The target is a type II toxin-antitoxin system HigB family toxin from Dyadobacter.

Target sequence: MLIEGTRILIKLKLKNQGNTKLTKAIENLIADFESIECISTENFQTLRKDADKVHSNGIYFLNIHHHRVLVLIEFEENEATVLWAGSHDEYVSIFKNNKRSIEKWLKSNNILK

Starting minibinder: QNLDGKRAIIRTARKKGHLYVLLSSDDGSERFFIEPLVPWDSPEAMDFMSKLLAYEDKDAAKALAVAEEFAGKGLVSLRPLN

The predicted pose of the binder on its target:
């Protein structure tokens, strides 16, 4: 599939030079998205078992080596969009491990509504 | 092309192992399509992206100058979309 918003992952790589496990995890994430076609949530979660669906619009958190990545998957368009990436501590600070805070962030960033 | 006083907006996408870059002025008046001619994870492509992204939301003329430098080295293609 096409992957948009990859500058966010490029910035994460550049900010964490020398972290070879994170760099490899980012490359593997992009390769996984490029190699798959998802027609449903079940198909996607079969390929990425760590995917946590956080909204019915096809929005998921993924885990990559002590970091989180927020993605929107548009199944009909065969596209993924990276919306956010950060360390586990940044994730907890912003999203507070709850769906209400995640939804508020999505609305504040004009991803919902 | 007039980028004076304008800020750079940078968008990137990946498809089938290729990196695509759109450089725009913040008012949308100037747009440039950039395609690295080397693998996206190569040192050369990462060097380009590091230098280009240093001007994200900053001086659009300097961002374009980075793209022009790398195009002159044959490492990216650069095309206006006006």
């Amino acid at each position: 599939m096409l992957i948009e918003g990859t500058r966010i992952l490029i910035k994460l790589k550049l900010k964490n030079q020398g972290n070879t496990k994170l760099t490899k995890a980012i490359e593997n994430l992009i390769a996984d998205f490029e190699s798959i076609e998802c027609i449903s949530t079940e198909n996607f979660q079969t390929l990425r078992k760590d995917a946590d669906k956080v909204h019915s619009n096809g929005i998921y958190f993924l885990n990559i080596h002590h970091h989180r990545v927020l993605v929107l998957i548009e199944f009909e368009e065969n596209e993924a969009t990276v919306l956010w990436a950060g360390s586990h501590d940044e994730y907890v600070s912003i999203f507070k491990n709850n769906k209400r805070s995640i939804e508020k962030w999505l609305k504040s960033n004009n991803i919902l509504k | 092309q007039n980028l004076d006083g304008k800020r750079a907006i940078i968008r990137t996408a990946r498809k089938k192992g290729h990196l695509y870059v759109l450089l725009s002025s913040d008012d949308g008046s100037e747009r440039f399509f950039i395609e690295p001619l080397v693998p996206w994870d190569s040192p050369e492509a990462m060097d380009f992206m590091s230098k280009l992204l240093a001007y994200e939301d900053k001086d659009a003329a300097k961002a374009l100058a980075v793209a022009e430098e790398f195009a002159g080295k044959g490492l990216v293609s650069l095309r206006p979309l006006n």

All structures and effects on binding described here are computed predictions, not measured results.

## Variant 1

E56Y replaces the binder's loop residue Glu56, which forms salt bridges with target Arg7 and Lys11. If this change is applied, predicted binding drops sharply. Tyrosine hydrogen-bonds to Arg7 and rests against it, but a neutral ring probably cannot substitute for a charge paired with two basic residues. The starting sequence remains the working design.

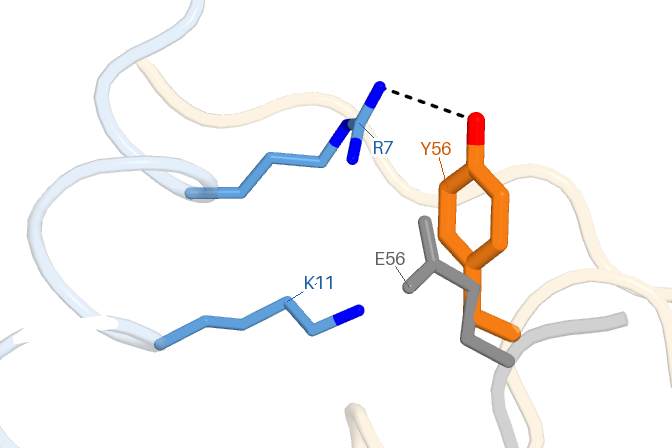
E56Y beside target Arg7 and Lys11, with the old side chain gray, the new one orange and target residues blue. Only one of the repeated predictions is pictured each time, with dashes for its possible hydrogen bonds; the description keeps to bonds found in a majority of the models.

## Variant 2

K15R alters a first-strand residue touching target Leu2, and L53Y a helix residue touching target Lys11. With both, the modelled association deteriorates greatly. No reliable binding arrangement emerges, so contacts cannot explain the loss, and neither change is kept.

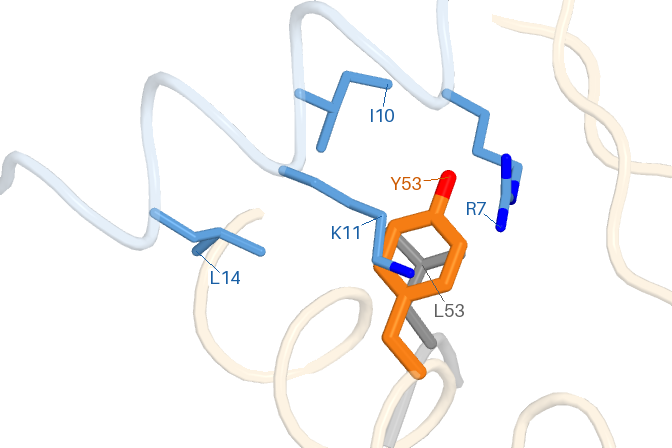
L53Y near target Arg7, Ile10, Lys11 and Leu14.

## Variant 3

K15D reverses the charge of the binder residue lying against target Leu2. Given this change, the variant is expected to roughly equal the working design in binding. Aspartate keeps the contact, suggesting that a positive charge is unnecessary here. Lys15 stays.

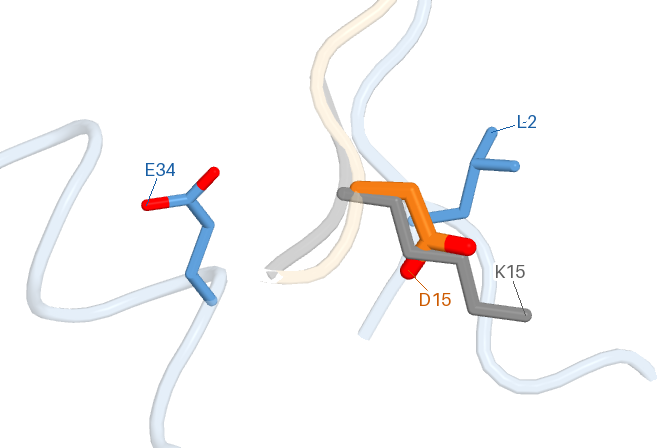
K15D with target Leu2 and Glu34.

## Variant 4

E56D shortens the binder side chain that pairs with target Arg7 and Lys11. If it is applied, computed binding goes down. Both salt bridges survive, but binder Thr12 loses a hydrogen bond to the backbone of target Thr6. The shorter reach may force an unfavorable adjustment, and Glu56 is retained.

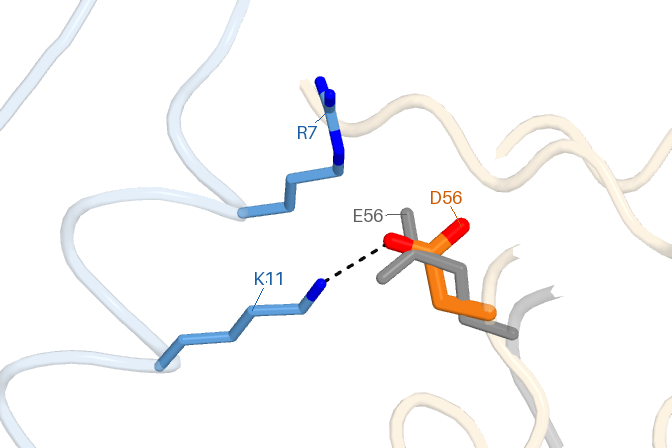
E56D beside target Arg7 and Lys11.

## Variant 5

G17N replaces a loop glycine whose backbone hydrogen-bonds to target Glu34, while E56W replaces the partner of target Arg7 and Lys11. With this pair, predicted association is much poorer. The model cannot place the binder confidently. Losing the acid is a plausible cause, though either change could contribute, and both are discarded.

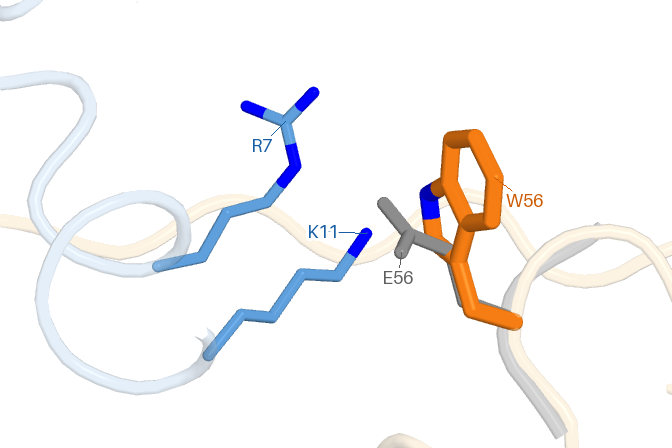
E56W near target Arg7 and Lys11, with the variant laid onto the earlier design's pose.

## Variant 6

K15S puts a small polar residue where lysine meets target Leu2. Given this change, the variant is expected to bind about as well as the working design. Serine only grazes target Leu2 and Glu34, so the original packing probably contributes little. The working design is unchanged.

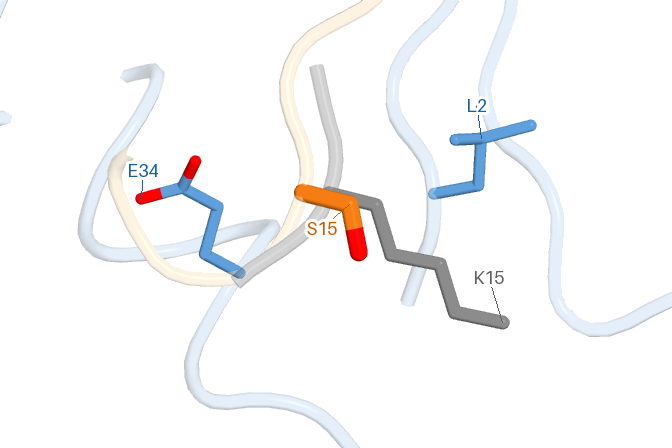
K15S with target Leu2 and Glu34.

## Variant 7

H18N changes a second-strand histidine that just brushes target Glu34. If it is applied, predicted binding weakens. Asparagine makes no persistent target contact. So marginal a difference hardly explains the result; His18, which stays, may instead support the binder's local shape.

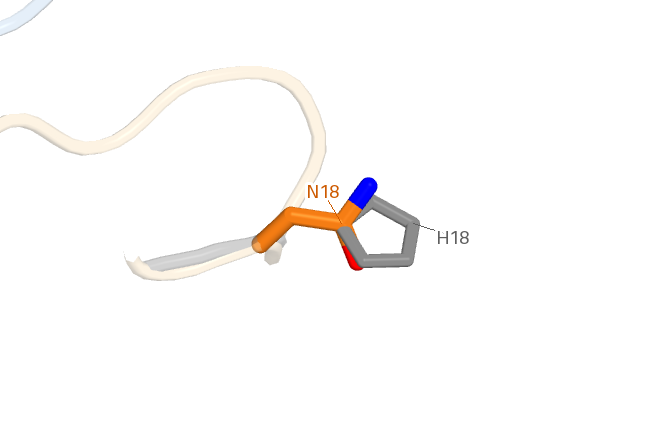
H18N, with no target residue close enough to be drawn.

## Variant 8

G17A adds a methyl group at the backbone contact with target Glu34, and E56D shortens the partner of target Arg7 and Lys11. With both, the modelled association deteriorates severely. No dependable complex is obtained. Since E56D alone costs less, alanine probably adds to the damage, perhaps by restricting the loop. Neither is adopted.

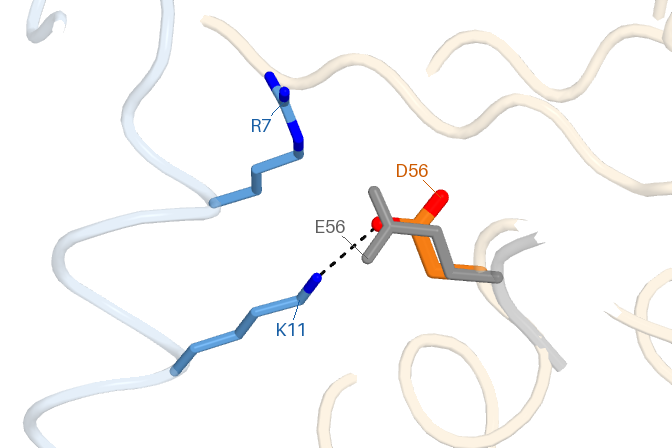
E56D near target Arg7 and Lys11.

## Variant 9

A13S alters the strand residue against target Glu4, and L53F the helix residue against target Lys11. Given these changes, the variant is expected to surpass the working design in binding.

Phe53 spans target Arg7, Ile10, Lys11 and Leu14, a patch whose aliphatic side chains and long basic stems suit a broad nonpolar ring. Ser13 keeps the Glu4 contact and adds a backbone hydrogen bond to target Thr6, although binder Arg11 loses its salt bridge to Glu4. Wider packing may explain the gain, but the changes are not separated. Both enter the working design.

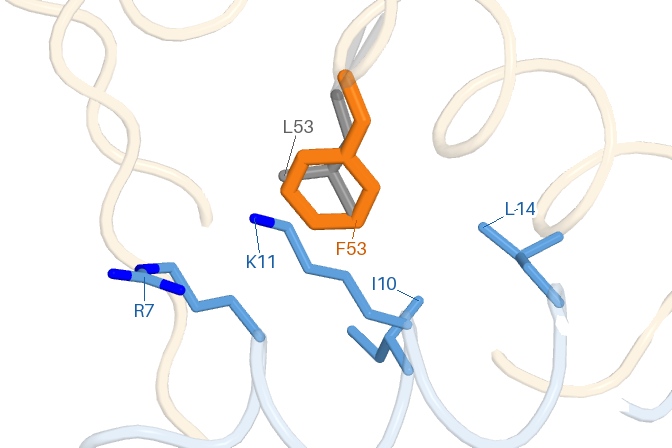
L53F among target Arg7, Ile10, Lys11 and Leu14.

## Variant 10

G17N now appears alone, at the glycine whose backbone bonds to target Glu34. If it is applied, computed binding declines. That bond persists, but binder Arg14 loses contact with target Ile3. The loop may favor a conformation most accessible to glycine, which is retained.

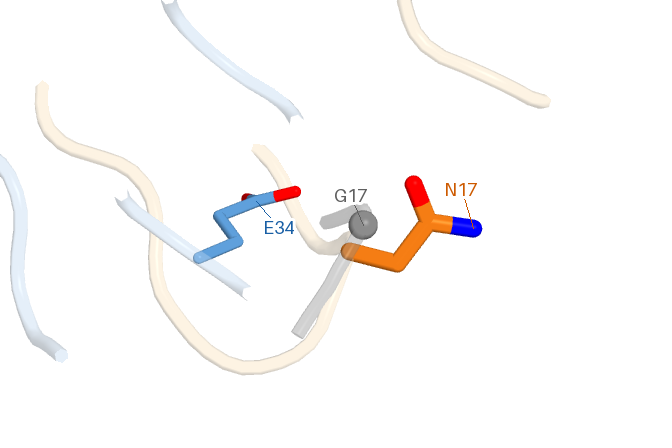
G17N beside target Glu34.

## Variant 11

R14H replaces a strand arginine that pairs backbones with target Ile3, touches Ile3, Thr6 and Ile30, and forms a salt bridge with Glu34. F53Y adds a hydroxyl to the ring covering target Arg7, Ile10, Lys11 and Leu14. With both, predicted association improves.

His14 gives up the salt bridge but keeps the backbone pairing, hydrogen-bonds to target Thr6 and nestles against Thr6, Ile10 and Ile30. The backbones of binder Lys15 and Lys16 now bond to Glu34, while Tyr53 keeps the same neighbors. A compact polar ring may let the loop settle closer. This variant becomes the working design.

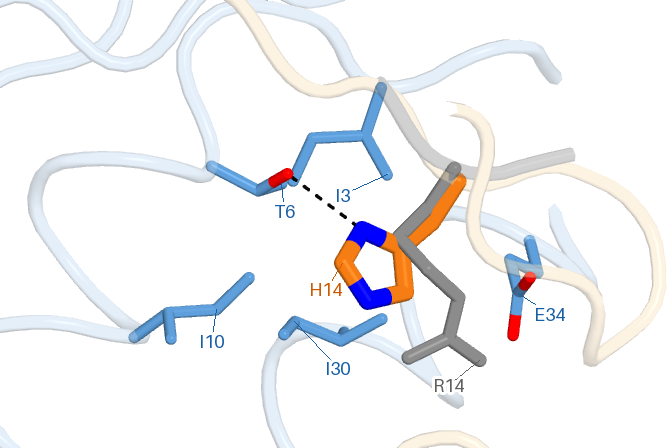
R14H among target Ile3, Thr6, Ile10, Ile30 and Glu34.

## Variant 12

E56K reverses the charge paired with target Arg7 and Lys11. Given this change, the variant is expected to fall far short of the working design in binding. Its placement becomes uncertain, plausibly because three positive side chains would repel one another. Glu56 stays.

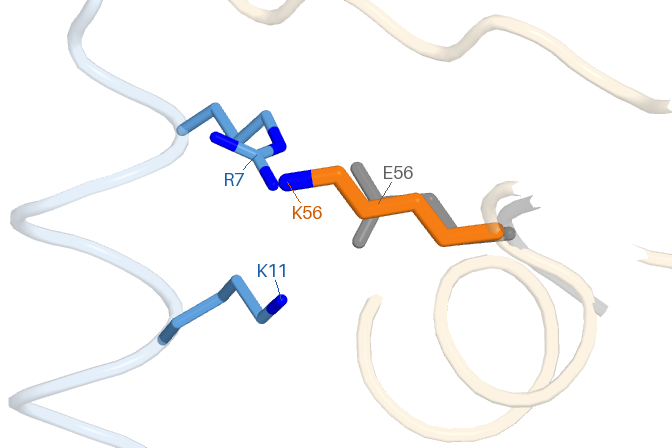
E56K near target Arg7 and Lys11, with the variant laid onto the earlier design's pose.

## Variant 13

Y53F removes the hydroxyl from the binder ring lying on target Arg7, Ile10, Lys11 and Leu14. If it is applied, predicted binding goes up. The ring touches the same residues, so the hydroxyl may have carried a cost of partial burial without a hydrogen bond in return. This comparison also points to R14H as the source of the gain in variant 11. Phe53 returns to the working design.

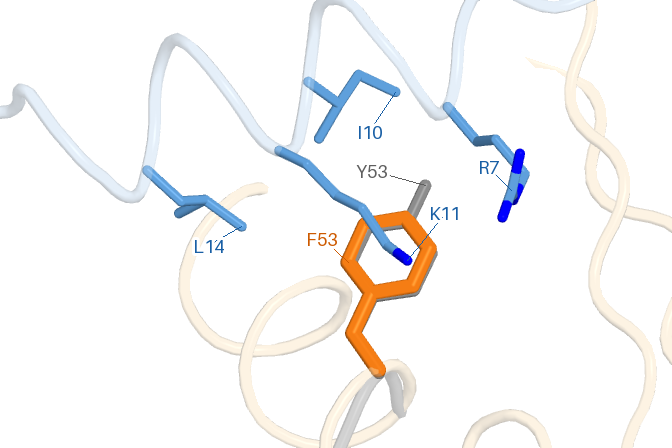
Y53F among target Arg7, Ile10, Lys11 and Leu14.

## Variant 14

L19K replaces a second-strand leucine on target Ile10, and D41G removes a loop acid close to the like-charged target Glu27. With both, the modelled association deteriorates greatly. Lys19 has no stable target contact, Gly41 only skims target Lys13, and binder Lys15 and Lys16 lose their bonds to target Glu34. Lost hydrophobic packing or a looser loop could outweigh any relief of repulsion. Neither change is kept.

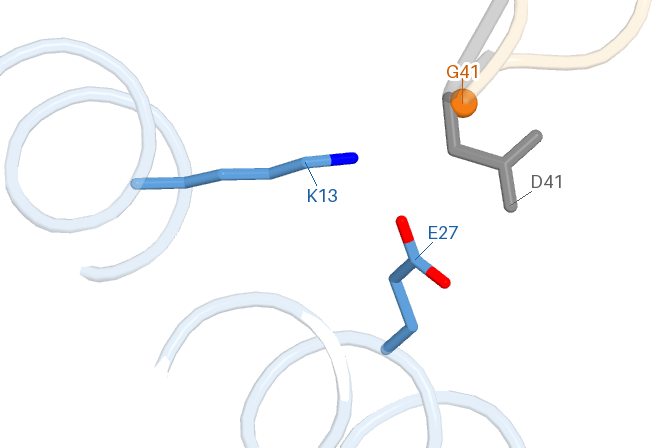
D41G near target Lys13 and Glu27.

## Variant 15

G17K alters the backbone partner of target Glu34, and M46W enlarges a helix residue on target Ile10, Lys13 and Leu14. Given these changes, the variant is expected to bind far less well than the working design. Both positions keep their contacts, but binder His14 leaves Ile10, and binder Lys15 and Lys16 release Glu34. A strained loop or an oversized ring could be responsible, and both changes are dropped.

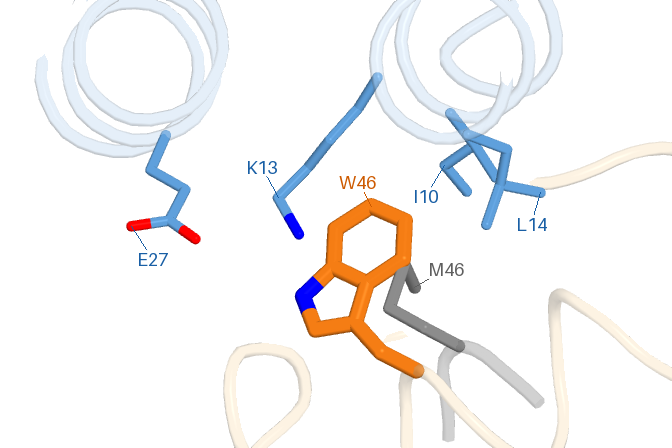
M46W near target Ile10, Lys13, Leu14 and Glu27.

## Variant 16

S13T adds a methyl group beside target Glu4, and L19E puts an acid where leucine touches target Ile10. If both are applied, computed binding goes down. Thr13 hydrogen-bonds to Glu4 and Glu19 to target Thr6, but binder His14 trades Thr6 for target Ile3 and Glu34. The new bonds may not repay this shift and the placement of a charge against Ile10. The working design stands.

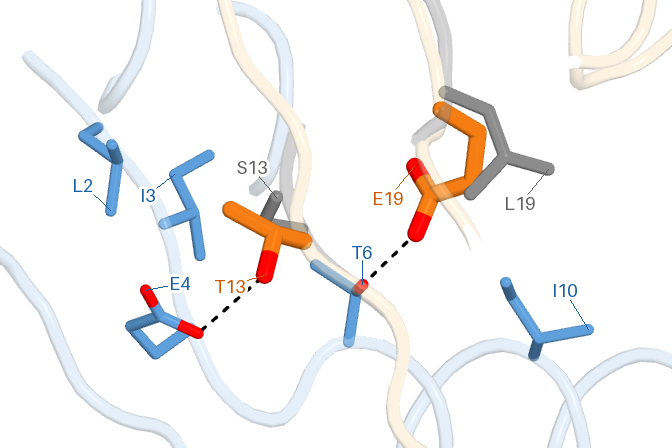
S13T and L19E with target Leu2, Ile3, Glu4, Thr6 and Ile10.

## Variant 17

T12V replaces a strand threonine that pairs backbones with target Gly5 and Thr6, bonds through its hydroxyl to Thr6 and the Arg7 backbone, and touches Arg7 and Ile10. F53Y again modifies the ring over target Arg7, Ile10, Lys11 and Leu14. With both, predicted association is much weaker.

Valine preserves the backbone pairing but loses the hydroxyl's bonds and the Ile10 contact. Tyrosine alone is a smaller setback, so these losses probably matter too. Neither change is carried forward.

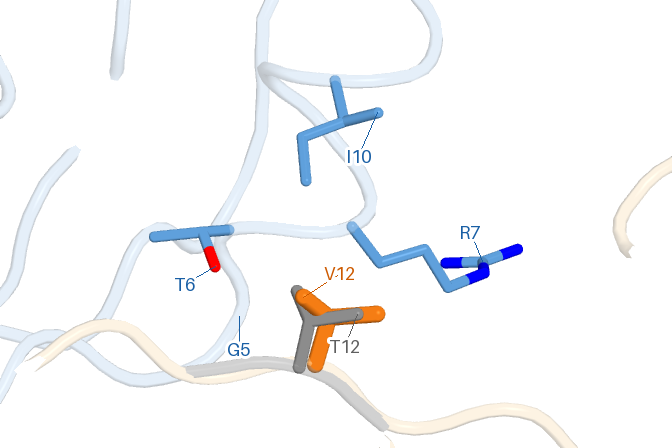
T12V beside target Gly5, Thr6, Arg7 and Ile10.

## Variant 18

H14N replaces the histidine that bonds to target Ile3 and Thr6 and touches Thr6, Ile10, Ile30 and Glu34. L19D replaces the leucine on target Ile10. Given these changes, the variant is expected to fall well short of the working design in binding. Asn14 contacts only Ile3, Asp19 has no lasting target contact, and binder Lys15 and Lys16 lose their bonds to Glu34. Together, the smaller polar residues probably leave Ile10 poorly covered. Both are discarded.

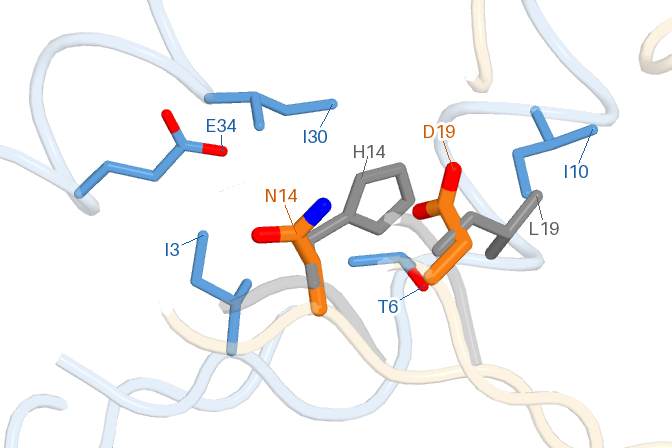
H14N and L19D with target Ile3, Thr6, Ile10, Ile30 and Glu34.

## What the predictions favor

The best design is variant 13, which carries A13S, R14H and L53F and is predicted to bind far better than the starting sequence.

Final sequence: QNLDGKRAIIRTSHKKGHLYVLLSSDDGSERFFIEPLVPWDSPEAMDFMSKLFAYEDKDAAKALAVAEEFAGKGLVSLRPLN

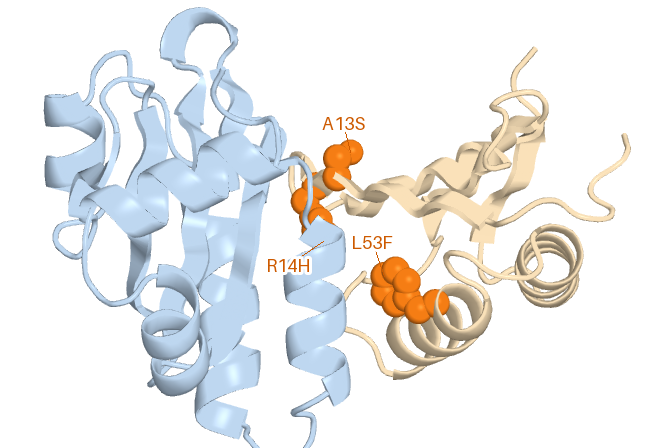
The final complex, with the target pale blue, the binder pale orange and side chains that differ from the start as orange spheres.

The predictions favor a binder strand paired with the target backbone at Ile3, Gly5 and Thr6, with a threonine hydroxyl at position 12 and a compact histidine ring at 14. The following loop offers backbone hydrogen bonds to target Glu34 and fares best with Gly17 and the adjacent His18. Position 15 tolerates aspartate or serine.

Along the target helix, they favor nonpolar cover for Ile10 and Leu14, supplied by binder Leu19, Met46, Met49 and Phe53, with phenylalanine preferred to tyrosine. Binder Trp40 covers target Lys13, Glu27 and Ile30, although its role is untested. Target Arg7 and Lys11 are best met by an acid with glutamate's reach at position 56.

The changes to avoid are shortening, neutralizing or reversing that acid, adding a side chain at 17, and probably removing the Thr12 hydroxyl or placing a charge at 19, though these last two appear only in combination with other changes.